# Designing a minibinder against a Bacillales disulfide oxidoreductase

The target is a disulfide oxidoreductase from Bacillales.

Target sequence, possibly one domain of the protein: MSQSHPVIEVFGADIICASCVNAPSSKDTYEWLQAAISRKYPEQPFTIRYIDIEGVIDNERDQDYANRIQEDEFFYPLVLVNDEVVGEGYVQIKPVFTALESAGFVPTEE

Starting binder: PSRREIKRLRYEIEKRVMRRFPFHMELEARLRRRGASDREIERAYIRRDEEIERIVEREMREALQ

Here is the predicted structure of the unmutated complex.
């Protein structure tokens, strides 16, 4: 395995929802996490991927998670850090930071 | 109620409660216009998440009683 830094994955879909005023899309969650992690842990490398659960998926592991979301086992956006689920539906920032720090990230002192 | 039913109930409550709050990115944009630092923005995210969690847990309790 060539992974020497944390991998964050966001499984999502952009569903039109008439009553979802001010609700973030799955893409908004992905973009927000990328920005928030980069700010809190500057110069600490990580990989972040967005997987469209309704798109073309080319590997069995990602397809399994997408299927489980479509079967209501999980709710999107589904966020994983190093293969552990840290959020689904409503993603909070502290569980993400906690998982990254367990994987070796060091917060900036302030 | 079953575990899946409880999980779905929480998800529905979370969606409703989240509509009362701006997106994280929109909250950040507002704070930056007021001169907030990166640290102040992070604390605001955490405070927002804690308030949402408090409301959700209260509504979960009421719905299950």
């Amino acid at each position: 395995m060539s992974q020497s830094h944390p991998v964050i994955e966001v499984f999502g879909a952009d569903i039109i929802c008439a009553s979802c005023v001010n609700a973030p899309s799955s893409k908004d969650t992905y973009e927000w996490l990328q920005a928030a992690i980069s700010r809190k842990y500057p110069e600490q490398p990580f990989t972040i991927r967005y997987i469209d659960i309704e798109g073309v998926i080319d590997n069995e592991r990602d397809q399994d998670y997408a299927n489980r979301i479509q079967e209501d086992e999980f709710f999107y956006p589904l966020v994983l850090v190093n293969d552990e689920v840290v959020g689904e539906g409503y993603v909070q920032i502290k569980p993400v930071f906690t998982a990254l720090e367990s994987a070796g990230f060091v917060p900036t002192e302030e | 109620p079953s575990r899946r039913e409880i999980k779905r109930l929480r998800y529905e409550i979370e969606k409703r409660v989240m509509r009362r709050f701006p997106f994280h990115m929109e909250l950040e944009a507002r704070l930056r216009r007021r001169g907030a630092s990166d640290r102040e923005i992070e604390r605001a995210y955490i405070r927002r998440d804690e308030e949402i969690e408090r409301i959700v847990e209260r509504e979960m309790r009421e719905a299950l009683q």

Every structure and binding effect described here comes from prediction, and none from measurement.

Candidate 1. The binder's F23 sits in a loop and rests against target P24. What happens when F23N trades its ring for a small amide? Result: predicted binding is improved, and this becomes the baseline. N23 still meets P24, and binder M25 gains a contact with target D28. A compact polar residue may suit this loop by letting its neighbors settle against the target.

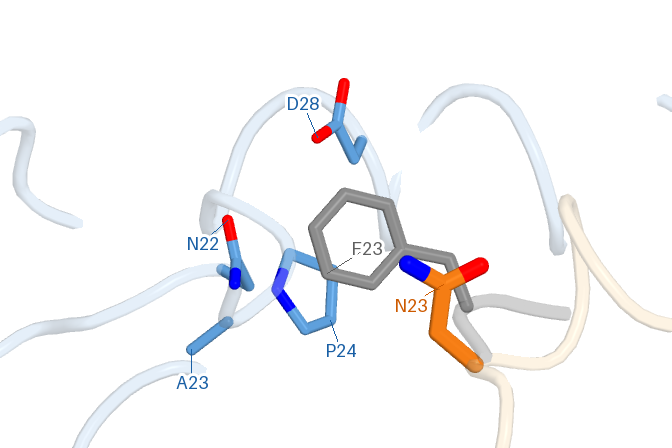
F23N beside target N22, A23, P24 and D28, with the old side chain gray, the new one orange and target residues blue. Throughout, dashed lines are the polar contacts of just the one model drawn; only those that persist from model to model count as bonds in the text.

Candidate 2. On helix 1, binder R19 only grazes target S19 and V21. Does shortening it with R19S matter? Result: predicted binding is essentially unchanged, so the baseline stays. The serine's backbone hydrogen-bonds to target N22, while binder M25 loses its packing against target W32. The gain and loss may cancel.

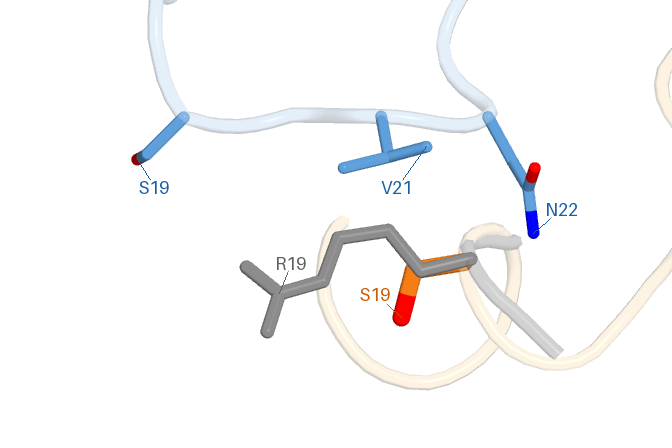
R19S with target S19, V21 and N22.

Candidate 3. Binder R48, on helix 3, hydrogen-bonds to target Y90. How does the hydrophobic swap R48I fare? Result: it is expected to enhance affinity greatly and is carried forward. I48 itself hardly reaches Y90, but binder H24 now packs against that ring and hydrogen-bonds to it. Binder M18 gains contact with target P24, while binder E14 eases off Y90. The benefit looks indirect: removing the long arginine may let Y90 sit against H24.

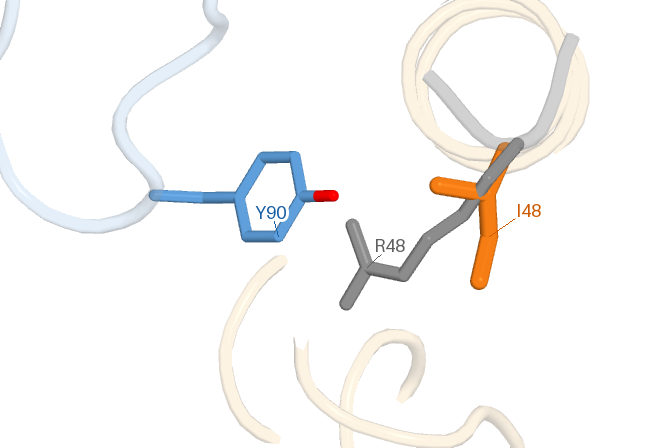
R48I next to target Y90.

Candidate 4. On helix 2, binder H24 now touches both W32 and Y90 of the target, with a hydrogen bond to the latter. What does the larger ring of H24Y do? Result: the candidate scores far below the baseline and is dropped. Y24 keeps the W32 contact and the hydrogen bond but stops packing against Y90. Binder D49 also loses its packing on Y90, and M25 its packing on W32, though E14 returns to Y90. Tyrosine is probably too bulky for this space.

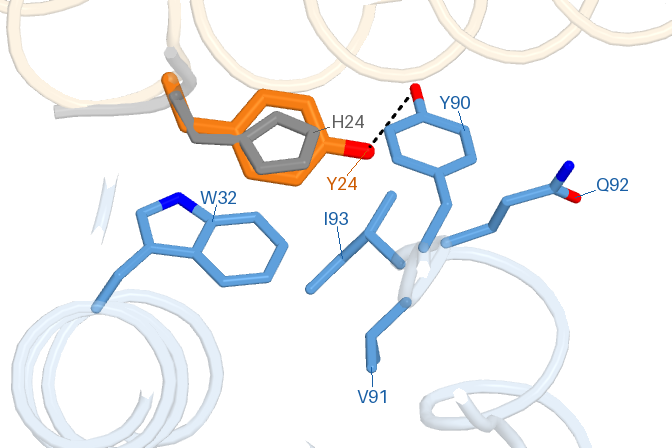
H24Y among target W32, Y90, V91, Q92 and I93.

Candidate 5. Binder E14, on helix 1, lightly brushes target E88, G89 and Y90. What if E14G removes the side chain? Result: predicted binding is sharply reduced, and E14 stays. Glycine makes no lasting contact, binder H24 loses its hold on Y90, and binder D49 stops packing there while gaining a backbone hydrogen bond to target Q92. Glycine tends to loosen helices, which could disturb the arrangement around Y90, although the glutamate itself may also matter.

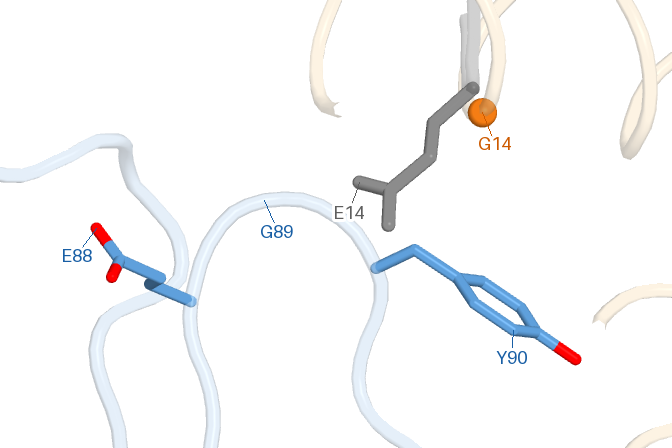
E14G near target E88, G89 and Y90.

Candidate 6. Like E14, binder I46 on helix 3 makes only glancing contact, in its case with target I93. Nearby D49 packs against target Y90 and Q92 and hydrogen-bonds to Y90 and the backbone of I93. What comes of E14Y/I46M/D49L? Result: this is expected to be a much weaker binder, and it is set aside. It cannot be placed reliably on the target, so its contacts are unknown. Leucine cannot make aspartate's side-chain hydrogen bonds, a plausible cost, but no single swap can be blamed.

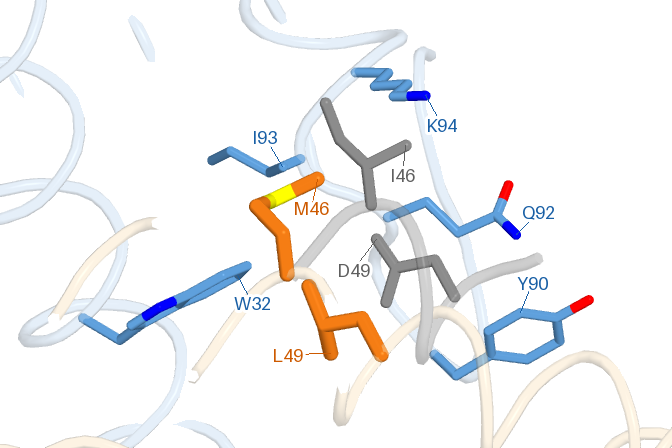
D49L and I46M with target W32, Y90, Q92, I93 and K94.

Candidate 7. Binder E50, on helix 3, just reaches target K94. Does E50D, with the same charge on a shorter chain, make a difference? Result: the candidate scores about level with the baseline, which is retained. D50 has no consistent partner on the target, suggesting that the fleeting contact with K94 contributes little.

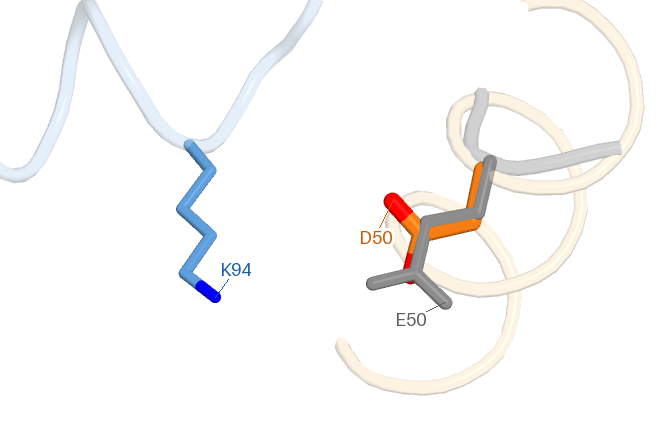
E50D near target K94.

Candidate 8. On helix 1, binder K7 forms a salt bridge with target E88, hydrogen-bonds to the backbone of E73 and lies against F75. How does the target respond to K7L? Result: the swap is expected to reduce affinity, so K7 stays. Leucine loses both polar interactions and only skims F75. This acidic patch seems to favor a long side chain with a positive tip.

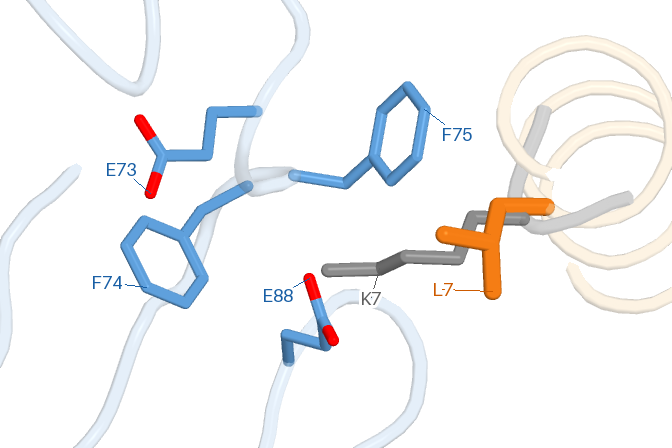
K7L with target E73, F74, F75 and E88.

Candidate 9. Binder Y45, on helix 3, sits against target W32 and I93 and hydrogen-bonds to W32. What happens when Y45F removes its hydroxyl? Result: predicted binding is about the same, and the baseline keeps tyrosine. F45 gives up the hydrogen bond but preserves both packing contacts, so the ring probably does most of the work.

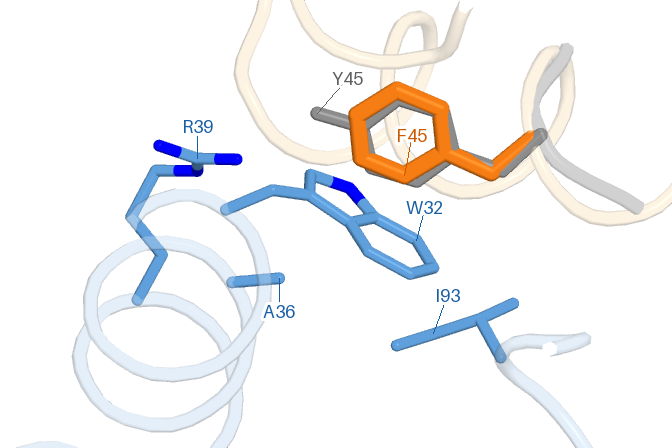
Y45F among target W32, A36, R39 and I93.

Candidate 10. Binder R32, on helix 2, holds a positive charge close to another, target R39. What does reversing it with R32E do? Result: the candidate is predicted to bind more weakly and is not kept. E32 forms a salt bridge with target R39, as does binder D38, so the contacts do not explain the loss. One possibility is that R32 helps stabilize the binder's own fold.

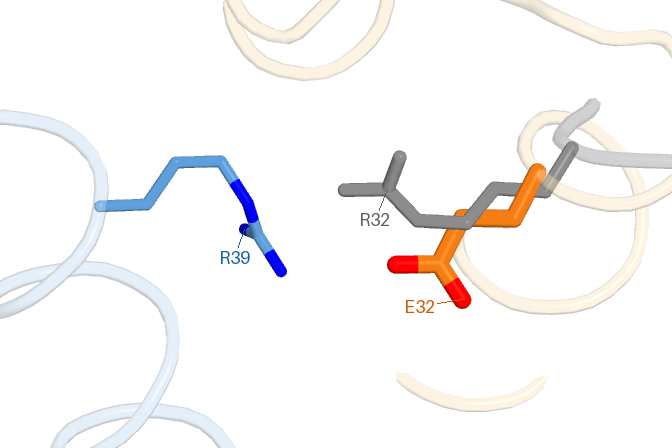
R32E beside target R39.

Candidate 11. Also on helix 2, binder M25 nestles against target D28 and W32. How does an aromatic ring fare here, in M25Y? Result: predicted binding is greatly reduced, and methionine remains. Y25 makes only faint contact with target D28, E31 and W32. A flexible methionine can probably follow this surface in a way that a broad, rigid ring cannot.

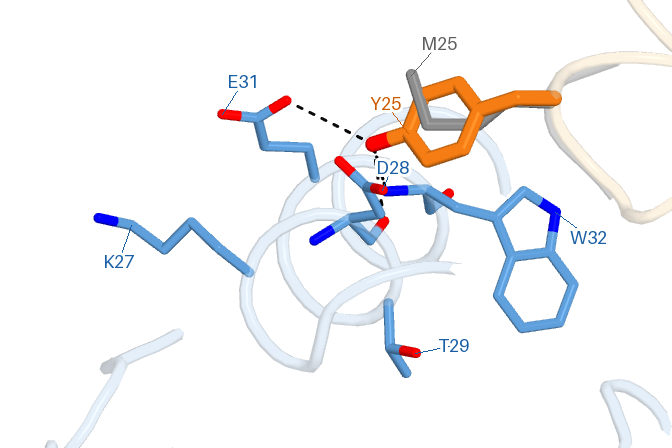
M25Y with target K27, D28, T29, E31 and W32.

Candidate 12. The binder's loop residue N23 touches target P24, while on helix 3, I52 packs against target Y90 and E53 hydrogen-bonds to target Q92. What is the effect of N23H/I52S/E53K? Result: the trio scores far below the baseline and is discarded. H23 still meets P24, but S52 and K53 merely graze Q92. Binder M18 also loses its packing on P24, and D49 its packing on Y90. Thinner hydrophobic cover for Y90 is a likely contributor, though the swaps are not tested separately.

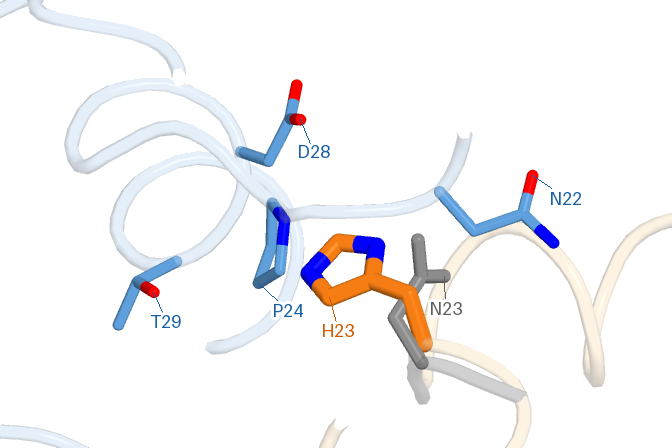
N23H with target N22, P24, D28 and T29.

Candidate 13. Back on helix 3, the ring of binder Y45 lies against target W32 and I93. What if Y45K puts a flexible, charged chain there? Result: this is expected to be a weaker binder, and the baseline stands. K45 keeps I93 but loses W32 and brings its positive charge near target R39. Binder K7 and H24 also stop packing against target F75 and Y90, respectively. Given that phenylalanine is tolerated, the missing ring and charge repulsion are the likely costs.

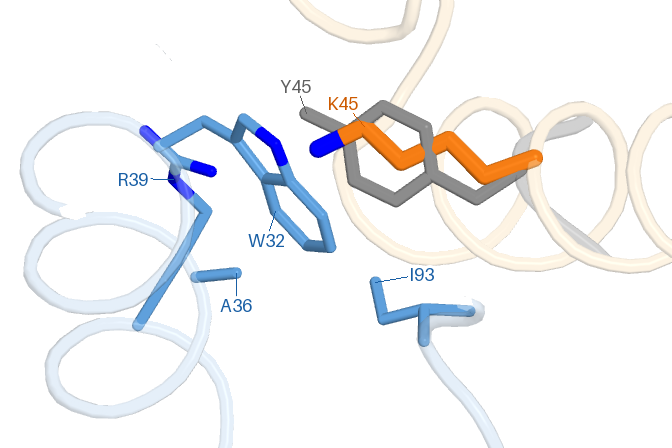
Y45K among target W32, A36, R39 and I93.

Candidate 14. Binder M18, on helix 1, spans target P24 and Y90. Does the branched side chain of M18I change things? Result: predicted binding is effectively unchanged, and M18 is retained. I18 packs against Y90 alone. Binder E14 gains packing on Y90 and a hydrogen bond to its backbone, while binder Y11 loses target G89. These shifts appear to balance out.

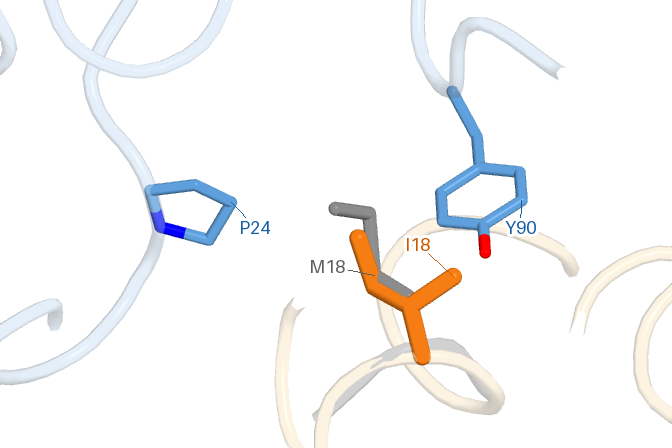
M18I with target P24 and Y90.

Candidate 15. Binder E14 brushes target E88, G89 and Y90, binder N23 rests on P24, and binder E26, on helix 2, just reaches N22. How does E14A/N23H/E26D compare? Result: it is predicted to bind much more weakly and is not adopted. A14 packs against Y90, and H23 lies along target N22, A23 and P24, hydrogen-bonding to the N22 backbone. D26 has no stable contact. Meanwhile, binder H24 lets go of Y90, and Y45 loses its hydrogen bond to target W32. Losing the H24 contact may outweigh the gains. It echoes E14G, though the effect cannot be pinned on one swap.

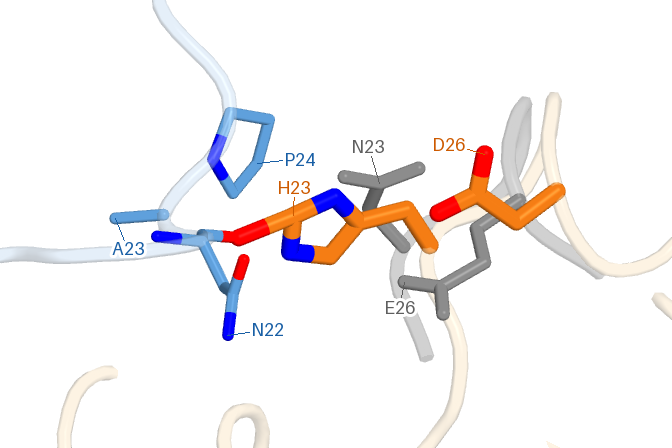
N23H and E26D near target N22, A23 and P24.

Candidate 16. Along helix 3, binder Y45 contacts target W32 and I93, D49 engages Y90, Q92 and the I93 backbone, and E53 hydrogen-bonds to Q92. What does Y45W/D49E/E53N do to this face? Result: the combination is expected to enhance affinity and becomes the baseline. W45 keeps W32 and I93 and adds target A36. E49 leaves Y90, packs against Q92 and I93, and hydrogen-bonds to the backbones of target I93 and K94, while N53 preserves the bond to Q92. Binder I46 gains packing on K94. Against that, K7 no longer packs on target F75, nor M18 on P24, and H24 loses its hydrogen bond to Y90. A broader ring and a longer acid plausibly fit this surface better, but the credit belongs to the set.

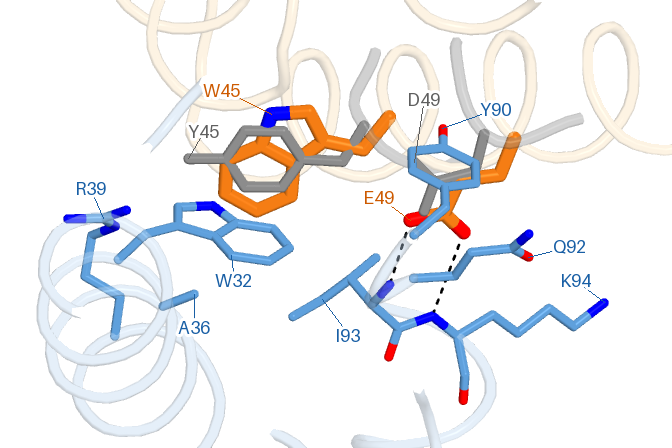
D49E and Y45W with target W32, A36, R39, Y90, Q92, I93 and K94.

The best design is candidate 16, which carries F23N/Y45W/R48I/D49E/E53N and is predicted, with a confidently modelled interface, to bind far more tightly than the start.

Final binder: PSRREIKRLRYEIEKRVMRRFPNHMELEARLRRRGASDREIERAWIRIEEEINRIVEREMREALQ

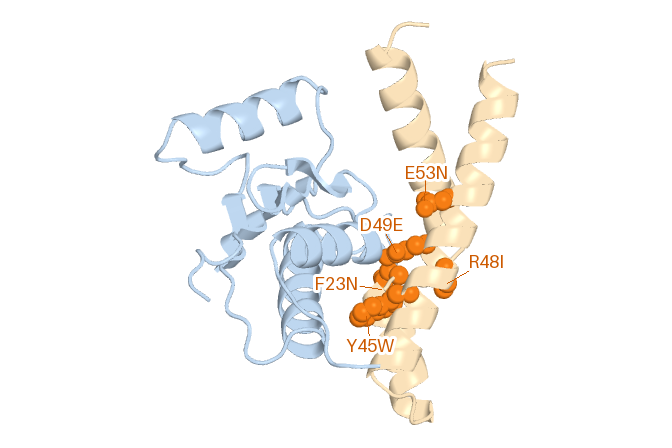
The final complex, with the target pale blue, the binder pale orange and side chains that differ from the start as orange spheres.

The predictions favor a binder that fits closely around target W32, Y90 and I93. On the binder, that means a compact histidine at 24, a flexible methionine at 25 and an aromatic ring at 45, with hydrophobic side chains at 18 and 52 against Y90. Tryptophan at 45 does well together with E49, which bonds to the target backbone, and N53, which bonds to Q92. Isoleucine is strongly preferred to arginine at 48, and asparagine is preferred to phenylalanine at 23. Lysine at 7 suits the acidic patch around target E88.

The predictions disfavor tyrosine at binder position 24 or 25, lysine at 45 and leucine at 7. They also favor leaving E14 and R32 alone: every candidate that replaces them scores lower, even though one makes little contact and the other sits beside a like charge.